Nanobody designs against a Cyclophyllidea fatty-acid binding protein

The starting design was a nanobody (VHH) modelled against strands and an adjoining loop of a cytosolic fatty-acid binding protein from Cyclophyllidea, possibly one domain of the full protein. All structures and outcomes here reflect a computer's view of the interface, and none was measured in a laboratory.

Target: MDGFLGTWKMVSSEGFDQVMIRLGVDYLTRKTGNAIKPVIKIERHPDLPDTFTLQTINTFRSTLVQFKLGEPFLETTVDGRKVKTVITLEKSEHGGSWILRQCQVGDKVADIERRLVGSNEMHVVRSQ

Starting design: EVQLVESGGGLVQAGGSLRLSCVASGITSDLNYMAWYRQPPGNERDWVATIIVRWTFYADSVKGRFTVSRDNAKNTLYLQMNSLEPEDTATYYCWDFRRNIWGQGTLVTVSS

A model of the two together, with the target as the first chain:
Amino acid sequence: MDGFLGTWKMVSSEGFDQVMIRLGVDYLTRKTGNAIKPVIKIERHPDLPDTFTLQTINTFRSTLVQFKLGEPFLETTVDGRKVKTVITLEKSEHGGSWILRQCQVGDKVADIERRLVGSNEMHVVRSQ
Amino acid sequence: EVQLVESGGGLVQAGGSLRLSCVASGITSDLNYMAWYRQPPGNERDWVATIIVRWTFYADSVKGRFTVSRDNAKNTLYLQMNSLEPEDTATYYCWDFRRNIWGQGTLVTVSS
Repeated sequence: MDGFLGTWKMVSSEGFDQVMIRLGVDYLTRKTGNAIKPVIKIERHPDLPDTFTLQTINTFRSTLVQFKLGEPFLETTVDGRKVKTVITLEKSEHGGSWILRQCQVGDKVADIERRLVGSNEMHVVRSQ
Repeated sequence: EVQLVESGGGLVQAGGSLRLSCVASGITSDLNYMAWYRQPPGNERDWVATIIVRWTFYADSVKGRFTVSRDNAKNTLYLQMNSLEPEDTATYYCWDFRRNIWGQGTLVTVSS
């Protein structure tokens, strides 16, 4: 987790269009790349052992989850879905960079992969 | 179709050991995103352990006593349970959380 701690700018994202539609974000805002790119904060909980926070902040909404790696927890997503979520850390298949994975299990399963790009930036891919 | 089938439950005295199995059939899965839950009589399901590829995570109540392992060649997930206590009595379930598939459960009864 140490490599993921900090404040990250989302410089690329994929697979979030349907979530943004549910939030009422118009087409032009979704497509211009001038939609405010979320800031992602990942921090160690100051008091609880093995506990982290993942905060996503944008102009429209912010979310905060508190988690331990591998331990399932109940989450209400930014678009209002009630899911059971597991957050894990894994290395990509070819010995590449680490992936912070968030698996949201509800009526459907959404999988969010987060990879560090450079010193302060993150690439985020959502699939469902 | 993917199915998970647990086995290996039974009656055991406190301090004893059991090994549970969870066999996957259907779609070829490497069982890379799996968890064990348990449901004590009259209670909700509680998380026991998670395995992600080769990383394992355990609830505090079972740390040091339970071990998750996997045999991909047999499509089988294992839960080794040592130093069993009466409060470990429950129906144990395996869960493929990326596919949201649960097994039917296997009952473990720990007598004092």

Numbering runs sequentially along each chain, without an antibody scheme. The binder's framework residues Tyr37 and Trp47, with Thr50 and Phe57 of CDR2, covered the target's Leu69–Pro72 loop. On the target's strands, CDR1 Tyr33 hydrogen-bonded to Glu90 and CDR2 Ile52 rested on Thr88. In CDR3, Trp95, Phe97 and Asn100 lay over the target's Lys84, Val86, Cys103 and Val105, while Arg98 formed a salt bridge with its Asp111, close to the like-charged Arg101. This design was the first lead.

1. The mutant carrying F57Y and W95F came out behind the current lead in the prediction. Tyr57 added a hydrogen bond to the target's Leu89 backbone, but Phe95 only grazed Lys84 and lost Val105, and binder Tyr33 let go of target Glu90. The smaller ring at 95 may have covered the strands too thinly.

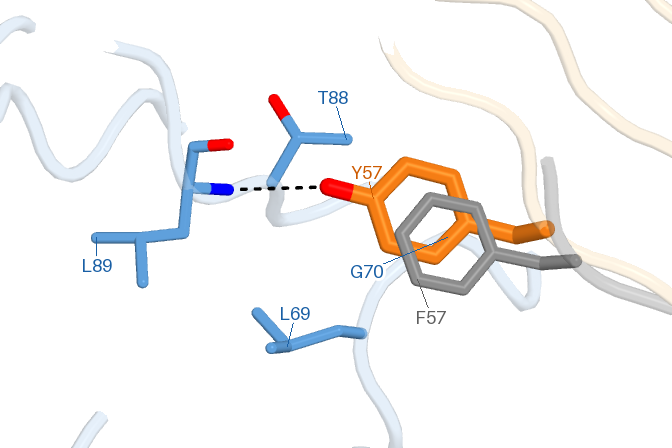
F57Y beside target Leu69, Gly70, Thr88 and Leu89, with the old side chain gray, the new one orange and target residues blue. These views use one predicted model apiece and draw its polar contacts as dashes; the text counts only contacts that most of the models share.

2. T50K with N100I was far inferior by the score. No reliable binding arrangement emerged. Thr50 had hydrogen-bonded to the target's Gly70 backbone and Asn100 had rested on its Val105. A long, charged lysine may fit poorly against that loop, though either mutation could have been responsible.

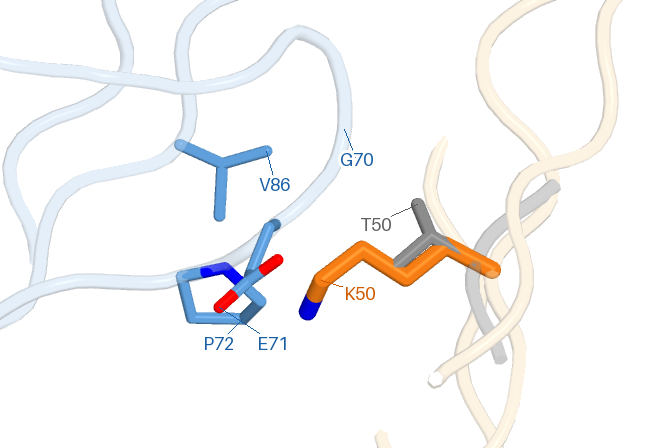
T50K, overlaid on the earlier design's pose, near target Gly70, Glu71, Pro72 and Val86.

3. Pairing F57Y with F97D put the mutant far behind in the prediction. The model could not place it with confidence. Phe97 had covered the target's Val86 and Cys103, a nonpolar patch where an aspartate would probably be costly to bury.

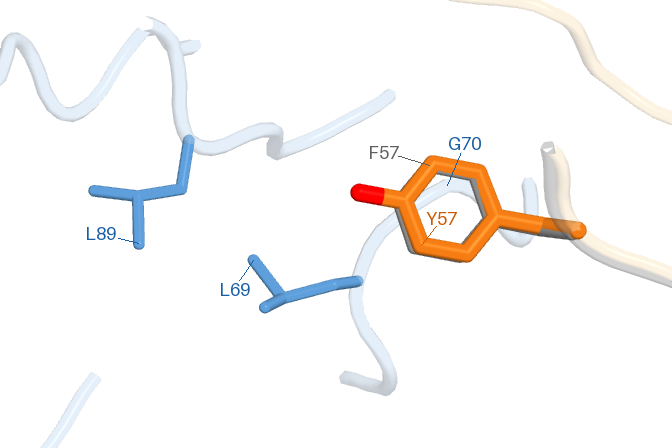
F57Y, overlaid on the earlier design's pose, near target Leu69, Gly70 and Leu89.

4. T50N and I52V, both in CDR2, gave a mutant inferior by the score. Asn50 kept the bond to the target's Gly70 backbone but no longer packed there, while Val52 still met Thr88. Binder Tyr33 and Tyr37 lost their packing on target Glu90 and Pro72, suggesting a looser fit.

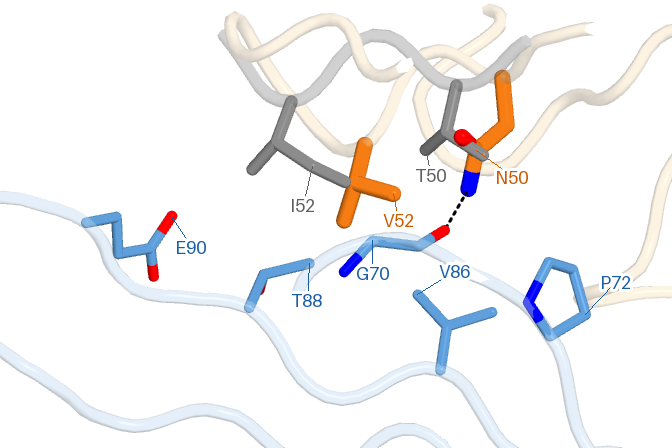
T50N and I52V among target Gly70, Pro72, Val86, Thr88 and Glu90.

5. With W55F and F57Y in CDR2, the mutant came out ahead in the prediction and became the current lead. Trp55 had only brushed the target's Leu89 and Trp98, whereas Phe55 packed against Trp98. Tyr57 preserved the contacts with target Leu69 and Gly70. The compact ring at 55 may have settled more easily, but the two mutations were not separated.

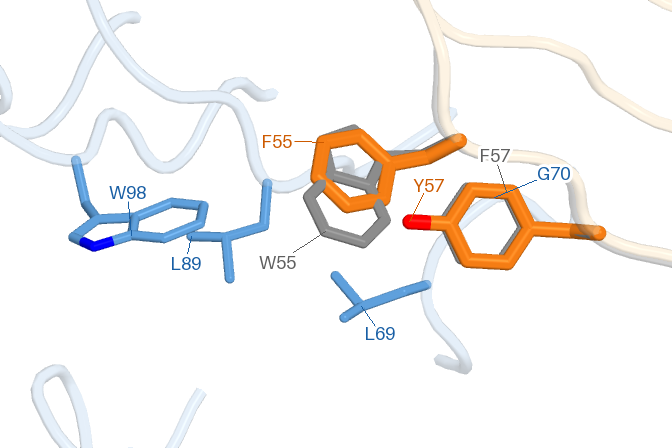
W55F and F57Y with target Leu69, Gly70, Leu89 and Trp98.

6. Y33R plus T50N fell far behind the current lead in the prediction. Arg33 replaced a hydrogen bond to the target's Glu90 with a salt bridge, but also pressed against its positively charged Arg101. Asn50 again lost packing on target Gly70, and binder Tyr37, Phe55 and Phe97 lost contacts too. Repulsion and looser packing plausibly outweighed the new ion pair.

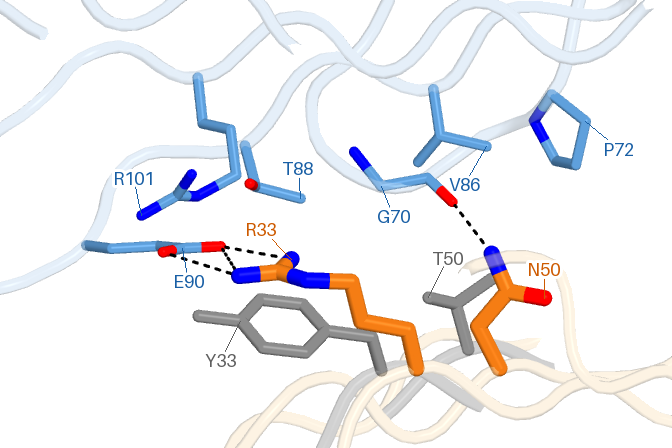
Y33R and T50N near target Gly70, Pro72, Val86, Thr88, Glu90 and Arg101.

7. The mutant with V53K and Y57R was superior by the score and took over as the current lead. Val53 had made no lasting contact, but Lys53 reached the target's Glu90 with a salt bridge and its Lys91 backbone with a hydrogen bond. Arg57 left target Leu69 and paired with target Asp50, despite lying against the like-charged Lys68. Binder Phe55 moved from target Trp98 to Leu69. Either new charge pair could have helped.

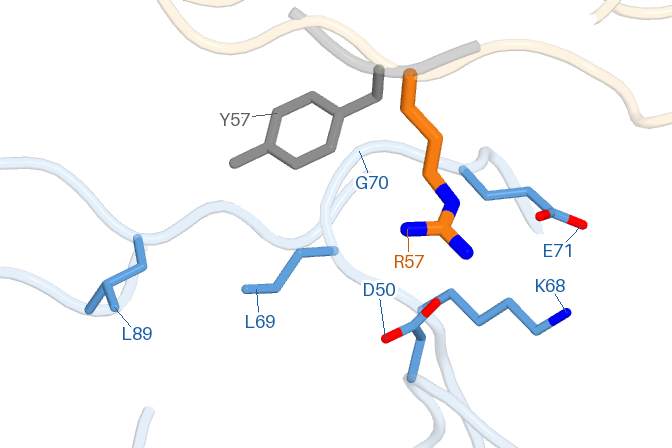
Y57R with target Asp50, Lys68, Leu69, Gly70, Glu71 and Leu89.

8. I52V together with N100A proved far inferior by the score. Val52 held on to the target's Thr88, but Ala100 scarcely reached the Val105 on which Asn100 had packed. Binder Phe97 also slipped off target Cys103. Shortening residue 100 may have left CDR3 less well supported.

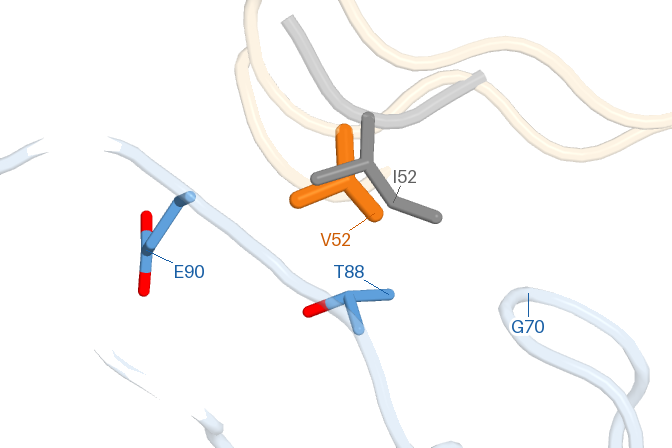
I52V near target Gly70, Thr88 and Glu90.

9. K53L and F55W left the mutant behind in the prediction. Leu53 lay against the target's Glu90 but, with no amino group, could form neither the salt bridge nor the bond to the Lys91 backbone. Trp55 found no stable partner, whereas Phe55 had packed on target Leu69. Both losses probably mattered.

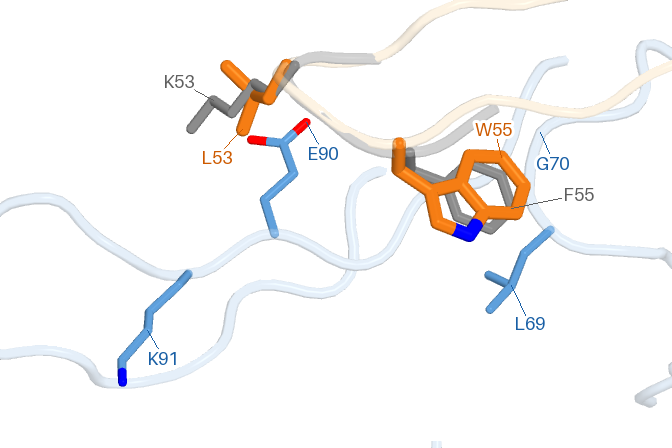
K53L and F55W beside target Leu69, Gly70, Glu90 and Lys91.

10. By the score, F55L with N100R was far inferior to the current lead. Leu55 kept the target's Leu69, but Arg100 left Val105 for Asp111 and Ser127, and the binder shifted. Its Tyr33 and Lys53 lost their bonds to target Glu90, and the contacts gained in the new position apparently did not compensate.

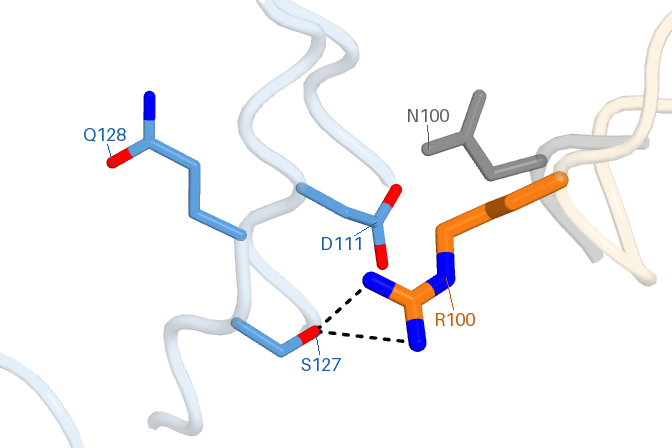
N100R, with the old binder overlaid on the new pose, near target Asp111, Ser127 and Gln128.

11. The T50N and N100S mutant came out far behind in the prediction. It had no dependable pose, so no new contacts could be read. Both replacements were modest and polar, which hints that the fit against the target's Gly70 or Val105 depended on shape as well as polarity.

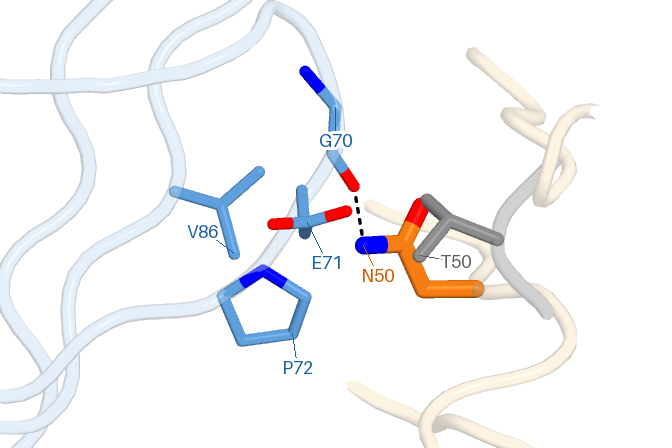
T50N with target Gly70, Glu71, Pro72 and Val86.

12. Combining T50Q, F55Y and R99Y was far inferior by the score. The binder's placement was again uncertain. Arg99 in CDR3 had only skimmed the target's Val109, and Phe55 had rested on its Leu69. Losing the threonine at Gly70 was a plausible cause, but the three mutations could not be disentangled.

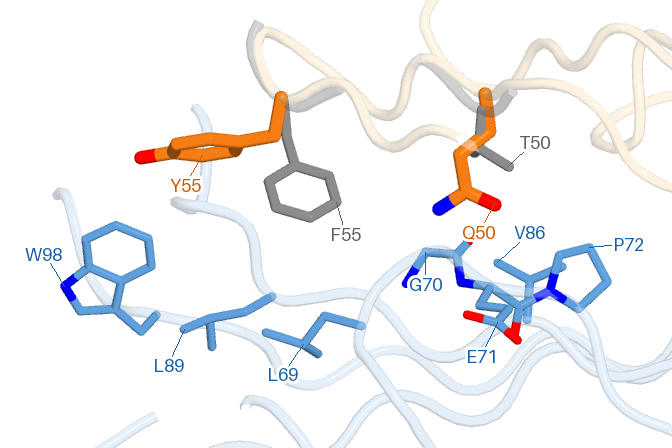
T50Q and F55Y, overlaid on the earlier design's pose, near the target's Leu69–Pro72 loop, Val86, Leu89 and Trp98.

13. F55W with R57F finished behind the current lead in the prediction. This time Trp55 packed on the target's Glu90, Lys91 and Trp98, while Phe57 returned to Leu69 and Gly70 and gave up the salt bridge to target Asp50. With packing gained and an ion pair lost, the contacts did not clearly explain the result.

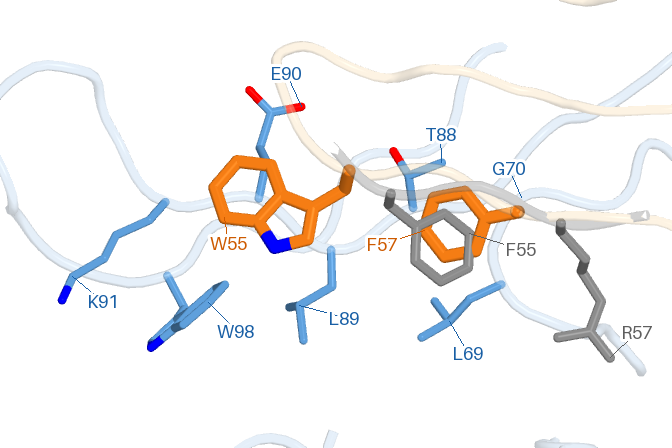
F55W and R57F among target Leu69, Gly70, Thr88, Leu89, Glu90, Lys91 and Trp98.

14. Y33N and R98E produced a mutant far inferior by the score. Asn33 lost the target's Glu90, and Glu98 lay on Val105 instead of pairing with Asp111. The binder moved, also breaking the Lys53 salt bridge. Although the charge reversal removed a like-charge contact with target Arg101, an acid was probably unwelcome near Asp111.

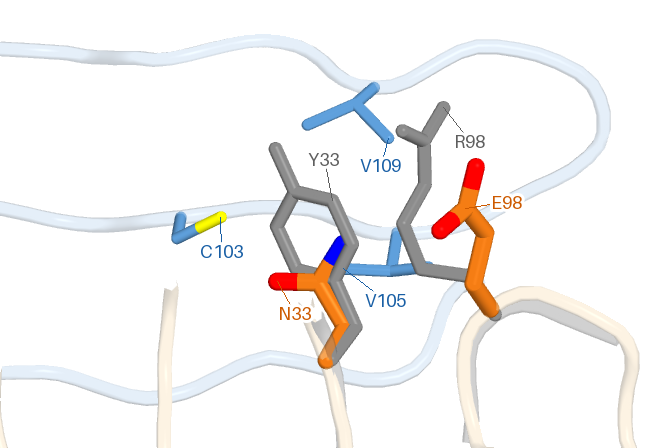
Y33N and R98E, with the old binder overlaid on the new pose, near target Cys103, Val105 and Val109.

15. For W95L with R98Q, both in CDR3, the prediction put the mutant far behind. The binder adopted a different pose. Leu95 kept none of the tryptophan's packing on target Lys84 and Val105, and neutral Gln98 sat on Val105 without the Asp111 salt bridge. The broad ring and the charge may both have helped to position CDR3.

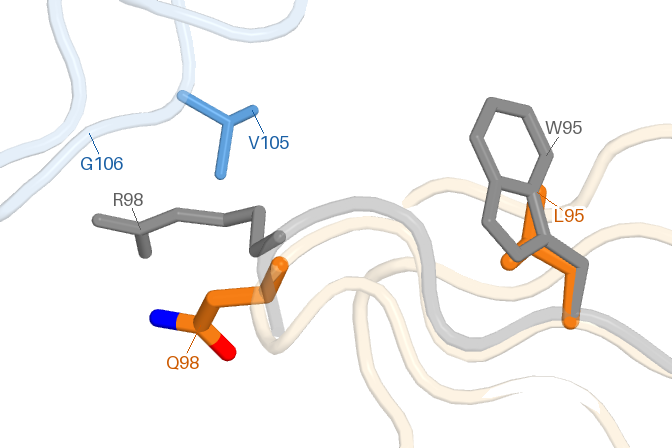
W95L and R98Q, with the old binder overlaid on the new pose, near target Val105 and Gly106.

16. The mutant bearing D30G, I52V and R57Y came out ahead in the prediction and became the current lead. Residue 30, in CDR1, had no lasting target contact in either form, and Val52 stayed on the target's Thr88. Tyr57 gave up the salt bridge to target Asp50 but escaped the repulsion from Lys68 and regained Leu69. Binder Phe55 moved to target Glu90, and Tyr33 and Trp47 added packing on Arg101 and Gly70. Closer overall packing may explain the gain, which could not be assigned to one mutation.

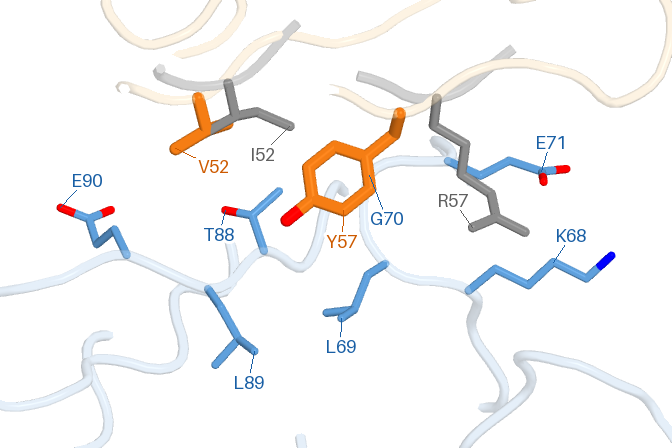
I52V and R57Y with target Lys68, Leu69, Gly70, Glu71, Thr88, Leu89 and Glu90.

The best design overall was mutant 16, which carried D30G, I52V, V53K, W55F and F57Y relative to the start. It was far superior to the starting design by the score, and its interface was predicted with confidence.

Final design: EVQLVESGGGLVQAGGSLRLSCVASGITSGLNYMAWYRQPPGNERDWVATIVKRFTYYADSVKGRFTVSRDNAKNTLYLQMNSLEPEDTATYYCWDFRRNIWGQGTLVTVSS

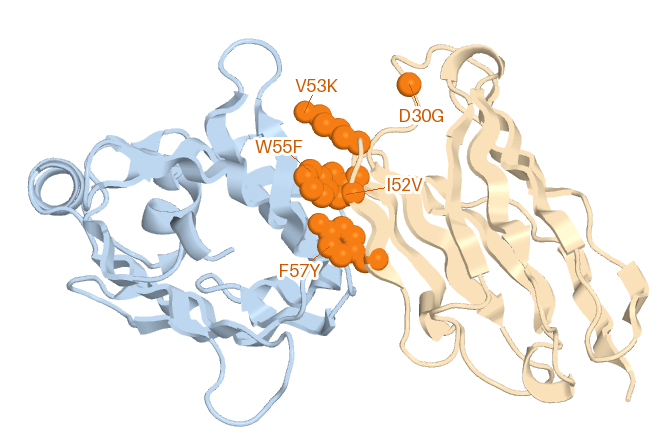
The whole final complex, with the target pale blue, the binder pale orange and side chains that differ from the start as orange spheres.

Because mutations always came in groups, preferences at single positions remain inferences. On the target's Leu69–Pro72 loop, the predictions favored a small threonine at binder position 50, both bonding to and packing on Gly70, surrounded by the aromatic Tyr37, Trp47 and Tyr57. Position 57 also tolerated arginine, and position 52 accepted either isoleucine or valine over target Thr88. Around the target's Glu90, they favored a hydrogen-bonding tyrosine at 33, a positively charged lysine at 53 and a phenylalanine at 55, which also met target Trp98.

In CDR3, the predictions favored the large rings of Trp95 and Phe97 over the target's Lys84, Val86, Cys103 and Val105, with Arg98 paired to its Asp111 and Asn100 resting on its Val105. They argued against replacing Thr50 or Asn100, shrinking residue 95, placing an acid at 97, removing the positive charge at 98, restoring tryptophan at 55, or putting arginine at 33 beside the target's Arg101.